# A minibinder against an SB domain-containing protein

The target is an SB domain-containing protein from Poaceae.

Target sequence: MAYADAAALRTAREAEVDALFAVQAELRHRGEVVAQGVRKMGEEKEALERRLQDVMMATDVVEAWVMENNRRGSTQATEDAVEPADVLSRQMIDCTAADLALEDTIYALDKAIQEGSVPFDGYLRSVRALSREQFFHRALSAKVHTAQQQAKVASMAARAPQYAS

Starting binder sequence: MSDERAEEIEAARRILAARYDIHIAYTEAQIDFVRELRRRVIETGGDGDEPLEILDDLEGRLEGRIDILTDAQEEVIRELERQLRS

Modelled complex:
Amino acid sequence: MAYADAAALRTAREAEVDALFAVQAELRHRGEVVAQGVRKMGEEKEALERRLQDVMMATDVVEAWVMENNRRGSTQATEDAVEPADVLSRQMIDCTAADLALEDTIYALDKAIQEGSVPFDGYLRSVRALSREQFFHRALSAKVHTAQQQAKVASMAARAPQYAS
Amino acid sequence: MSDERAEEIEAARRILAARYDIHIAYTEAQIDFVRELRRRVIETGGDGDEPLEILDDLEGRLEGRIDILTDAQEEVIRELERQLRS
């Protein structure tokens, strides 16, 4: 005949084991949600450059169209068309420095949120604001880079020798 | 103990929510920029059908990405807030 105390202890131990499995299942579920989010974010990170290129391509189309529709106008004073090479080098340095400074700030905010040093809502607002600024610096950097390549090609073409035959 | 694992998962959730915000805000800036390009086309005048069609298509695709990213982030944040209440 089993004692009531022994049966109660086995029942309590079984309930304790069931509770531990429930906690483990919840932790697995939360880990799976994070893992899925990380995979989706990895796909979006790879697509980020494609979206930037799409925006820059649209910029080129609009700028070309505006210039074509303004060629008969007299507002040629604000020219983005040709920049001296040293100006473009300074712009590239400035854009790169601003982008790196924003990356450092984002890294510092990530560390602060991990340590619990800032409220999460404030962290999200700061990261949003910095990310908007980062886009404009990267877009300008892409535009300056294109202008540098065009100037380089033009310089090479001007110096190329002419061959008979 | 397993408490360190739970804290690690919650820290990862906070970082993930912030990483969604990075992409959301970046994409919102792209949308603002596309709208500025549209303004330039309209202010220039003339027959801007092709540039406007390109800008409309791009803006629509970017808005669709915002919706996807926002939904994913809200799921992460909802789980984070649920744990703070229990």

All structures and outcomes here are computed from models of the binding interface, not measured.

## The end of helix 1 and the loop

The first mutant combines binder replacements D32Q and D47I. In helix 1, D32 forms a salt bridge with target R132, while loop residue D47 makes a backbone hydrogen bond to target W65. The calculation strongly disfavors the pair, and the starting binder remains the working design. No reliable bound arrangement emerges. Losing the salt bridge may matter, as may putting a branched hydrophobic residue in the loop.

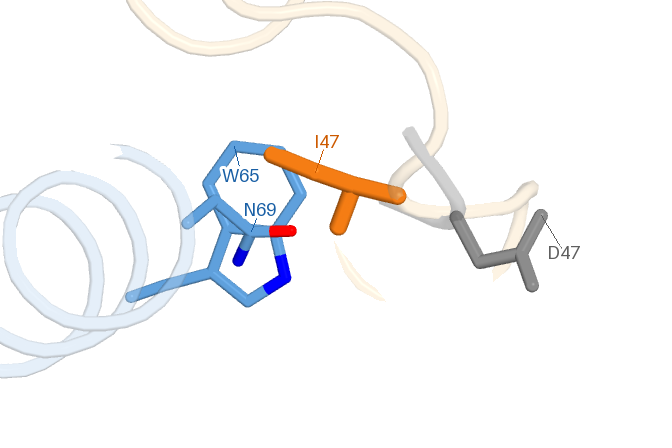
D47I overlaid on the earlier pose near target W65 and N69, with the old side chain gray, the new one orange and target residues blue. Dashes in these pictures mark polar contacts in a single prediction; the description keeps to bonds found in a majority of the models.

D32L again replaces the partner of target R132, this time with V41M, where valine rests against target V62 and W65. This mutant scores far below the working design. Again the model cannot place the binder confidently. The shared loss of D32 points to its charge, although methionine could also be too long for position 41.

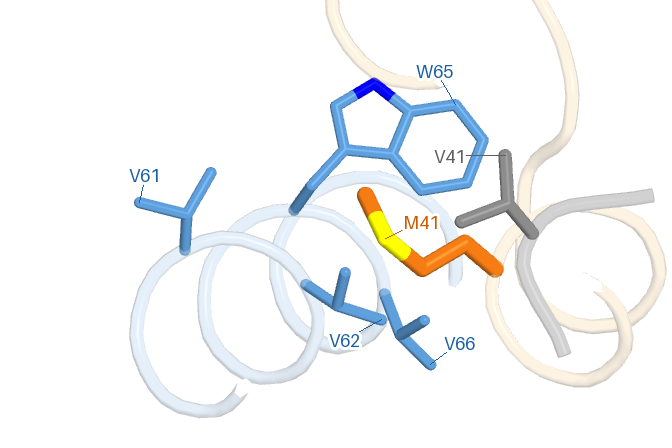
V41M overlaid on the earlier pose, beside target V61, V62, W65 and V66.

## The middle of helix 1 and sites on helix 2

Next come D21A and R82A. D21 lies against target L124 and pairs with target R128; R82, in helix 2, pairs with target E26. The mutant is favored and becomes the working design. A21 only grazes L124, and A82 has no lasting target contact. These salt bridges appear dispensable, though the contacts do not explain the gain.

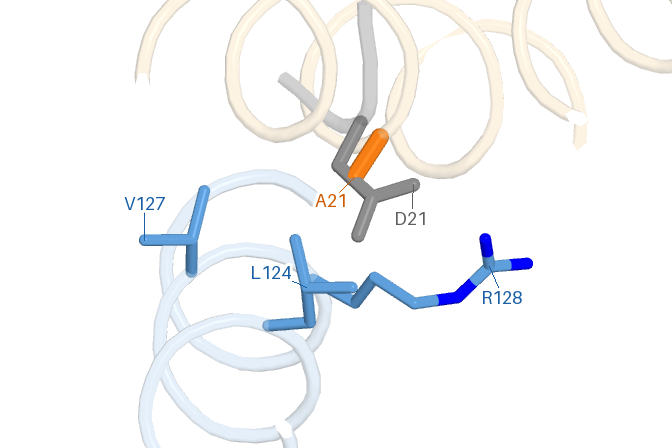
D21A with target L124, V127 and R128.

A25G removes a methyl group that touches target R128. It scores above the working design and is kept. Glycine lightly brushes target R128, S131 and R132, while binder A12 gains contact with target V34, and binder I15 and L16 with target V38. Glycine usually destabilizes a helix, but here the extra room may let the helix seat better.

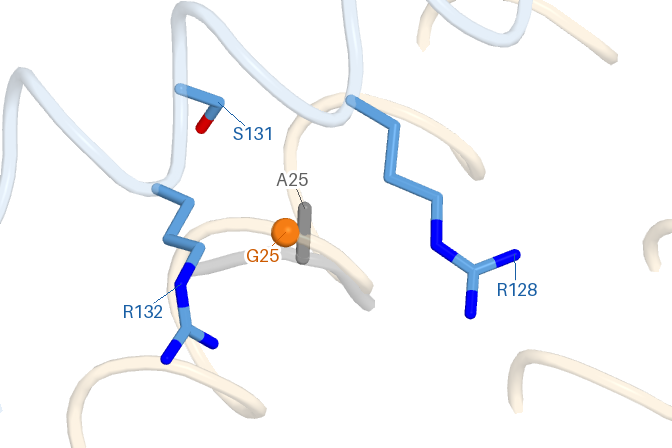
A25G with target R128, S131 and R132.

A17L and F33V change an alanine touching target L124 and a phenylalanine lying against target V55, F135 and F136. The pair is disfavored. L17 adds target F120, but V33 no longer reaches F135. Valine may underfill this hydrophobic patch, or leucine may crowd its own site.

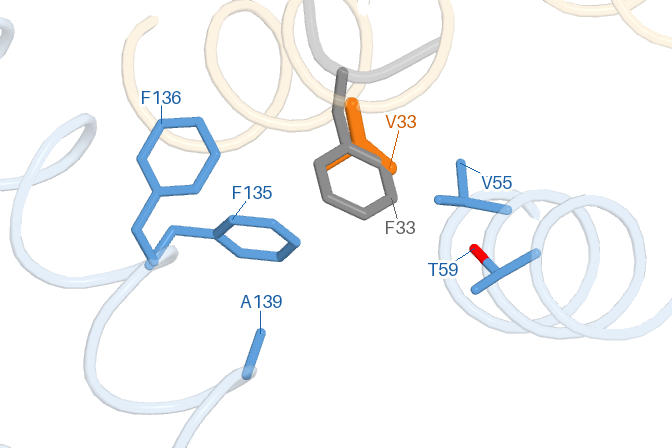
F33V with target V55, T59, F135, F136 and A139.

H23M is paired with R65E. H23 contacts target M41, E44 and L48 and hydrogen-bonds to the M41 backbone; R65, in helix 2, bridges to target E44 but sits near positively charged target R51. The mutant scores below the working design. Methionine keeps the packing without the hydrogen bond, and E65 pairs with R51 but faces the like charge of E44. The charge reversal seems to trade one repulsion for another, and the lost hydrogen bond may add a cost.

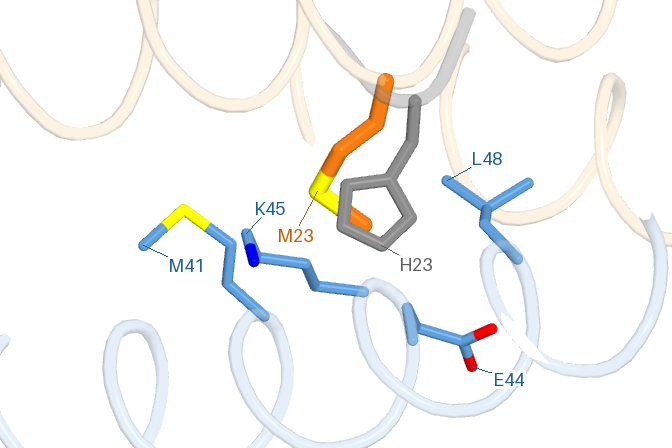
H23M with target M41, E44, K45 and L48.

## The loop and helix 2

D47N alters the loop residue whose backbone bonds to target W65, and R61S shortens an arginine that just brushes target D54. The calculation favors this mutant, so both replacements carry forward. N47 retains the backbone bond and S61 grazes target R51. Elsewhere, binder I15 gains target D110 and binder A17 gains target F120. The local contacts offer no clear explanation; a small shift in seating is possible.

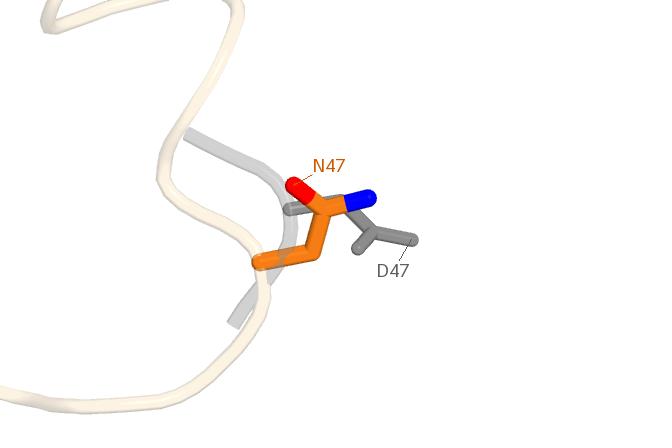
D47N, with no target residue near enough to be drawn.

In P51V and L69E, the proline rests on target W65 and the leucine hardly reaches target M41. This combination scores below the working design. V51 adds target V62 and E69 bridges to target R51, but binder R14, I15 and Y26 lose contact with target I113, D110 and R138, respectively. Proline may help shape the start of helix 2, and the local gains may not offset the distant losses.

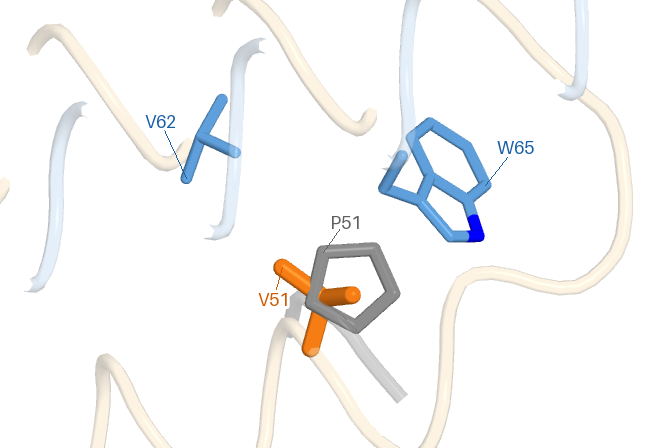
P51V with target V62 and W65.

## The beginning and middle of helix 1

I9F replaces an isoleucine against target L27 and G31, while R19A replaces an arginine that touches target M41 and pairs with target D110. The mutant is strongly disfavored. F9 contacts target L27 and R30, and A19 keeps M41 without the salt bridge. Backbone hydrogen bonds from binder I22 and Y26 to target S131 also disappear. Either the bulky ring or the missing charge could unsettle the helix.

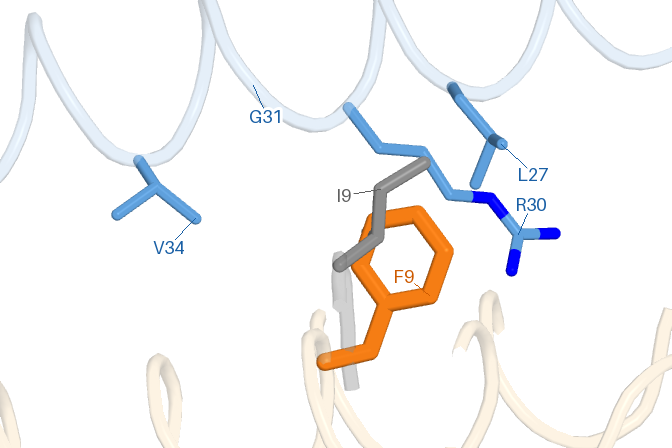
I9F with target L27, R30, G31 and V34.

A29G trims an alanine nestled among target R132, F135 and F136. It scores below the working design. Glycine only skims R132 and F135, and the salt bridge from binder R19 to target D110 is lost. Unlike the methyl at position 25, this one probably fills useful space.

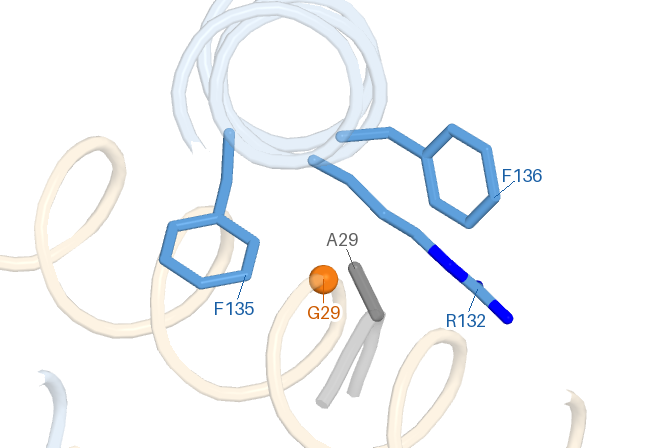
A29G with target R132, F135 and F136.

Y20E and I77V change a tyrosine on target M41 and a helix 2 isoleucine in faint contact with target F120 and L124. The result falls far below the working design. Both new residues keep those partners, but binder R19 loses its bridge to target D110, and binder Y26 its backbone bond to target S131. Glutamate is probably a poor cover for hydrophobic methionine, though the smaller valine could also loosen the binder's own packing.

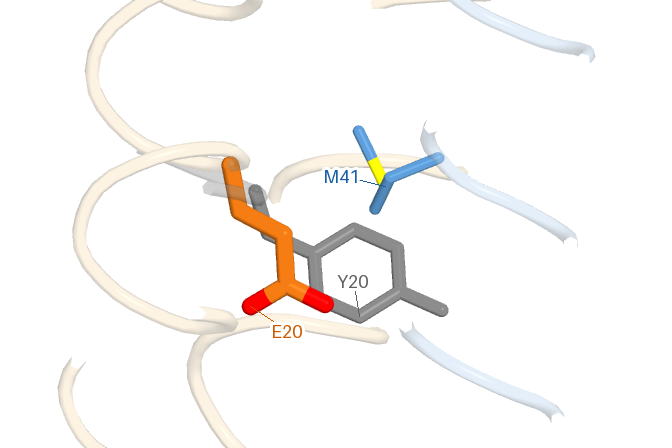
Y20E with target M41.

## Helix 1 around target R128 and F135

I24Q and Q30M replace an isoleucine touching target R128 and a glutamine against target V55 and F135. The calculation disfavors them. Q24 adds a hydrogen bond to R128, while M30 leaves F135 and lies against target L48, R51, L52 and V55. Binder R14, I15 and L16 all lose packing contacts, so the new interactions may come at the expense of fit elsewhere.

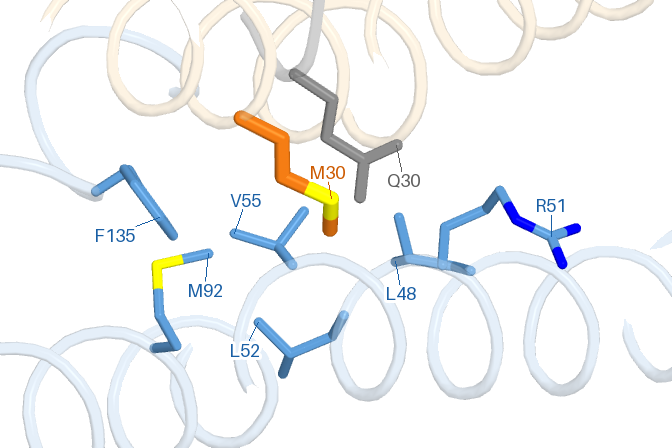
Q30M with target L48, R51, L52, V55, M92 and F135.

The next mutant carries I22G and F33Y. I22 touches target V127 and S131, with a backbone hydrogen bond to S131; F33 contacts target V55, F135 and F136. It scores above the working design and takes its place. G22 makes only light contact, while binder A18 gains V127. Y33 lies against target T59 and F135 and hydrogen-bonds to target E63 and K143. Tyrosine plausibly suits a hydrophobic patch with a charged rim, though glycine may contribute by making room.

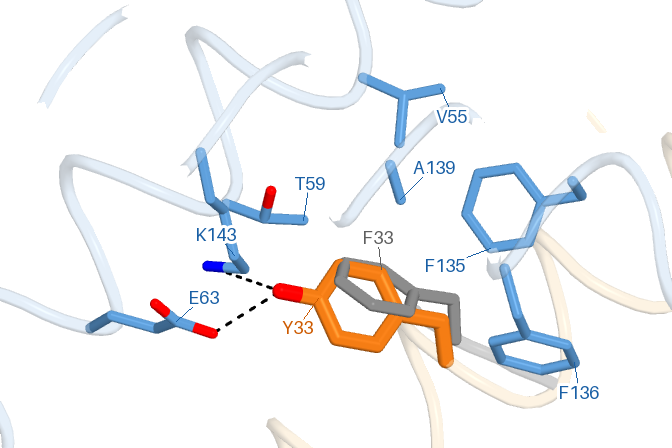
F33Y with target V55, T59, E63, F135, F136, A139 and K143.

I9N changes the isoleucine on target L27, R30 and G31, and G25Y changes the glycine skimming target R128, S131 and R132. This pair is heavily disfavored. N9 makes only faint contacts, Y25 lies on R128, and binder R14, A17 and A18 lose packing partners. Tyrosine may wedge the helices apart, consistent with glycine beating alanine here, while asparagine gives up hydrophobic contact.

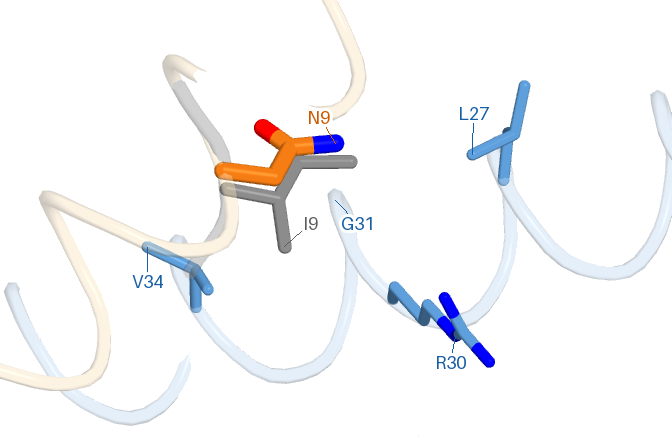
I9N with target L27, R30, G31 and V34.

Q30R and D32R put arginines in place of the glutamine on target F135 and the aspartate paired with target R132. The mutant scores far below the working design, and no dependable bound arrangement is found. Repulsion from R132 is a likely factor. Every mutant lacking D32 has fared this way, although each carries another replacement too.

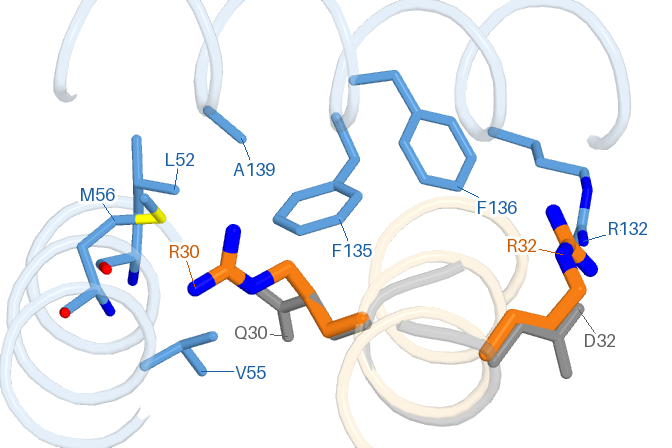
Q30R and D32R overlaid on the earlier pose, near target L52, V55, M56, R132, F135, F136 and A139.

R14E reverses the charge of a residue against target I113 and F120, and A21D restores aspartate where alanine touches target L124. The mutant scores about level with the working design, which is retained. E14 keeps both contacts, and D21 again bridges to target R128. Position 14 may rely more on its carbon chain than its charge, and the bridge again seems optional, unless opposing effects cancel.

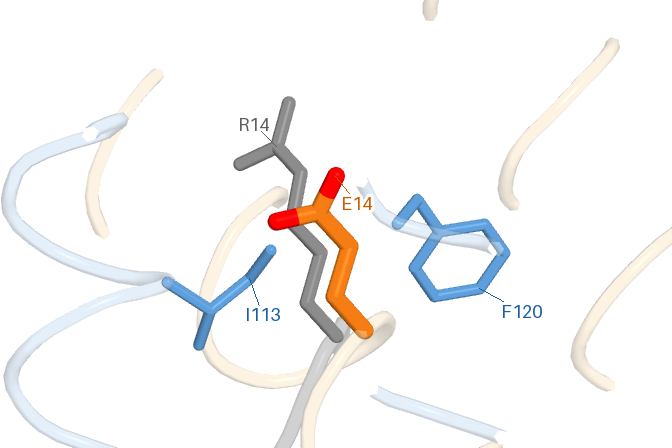
R14E with target I113 and F120.

## The whole interface

The best design carries D21A, I22G, A25G, F33Y, D47N, R61S and R82A. It scores far above the starting binder, and its interface is predicted with confidence.

Final binder sequence: MSDERAEEIEAARRILAARYAGHIGYTEAQIDYVRELRRRVIETGGNGDEPLEILDDLEGSLEGRIDILTDAQEEVIRELEAQLRS

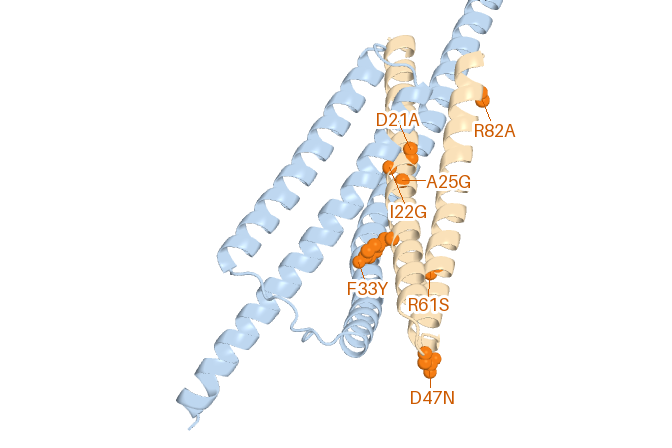
The final complex, with the target pale blue, the binder pale orange and side chains that differ from the start as orange spheres.

The predictions favor a binder whose helix 1 carries most of the interface, with small residues at positions 21, 22 and 25 facing target L124 through R132. Single replacements give the clearest evidence: glycine is preferred at 25, but alanine at 29, against target F135 and F136.

The other preferences are inferred from paired replacements. The calculation favors aspartate at binder position 32 opposite target R132, and tyrosine at 33 for both packing and hydrogen bonding. It also supports keeping binder I9 on target L27, R19 beside target D110, Y20 and H23 on target M41, Q30 on target F135, and V41 and P51 on target W65, with a small polar residue at loop position 47.

The predictions argue against removing the negative charge at 32, adding bulk at 25, shrinking the ring at 33 or placing an acid at 20. An extra salt bridge or hydrogen bond does not by itself improve predicted binding; the fit along the whole helix appears to matter more.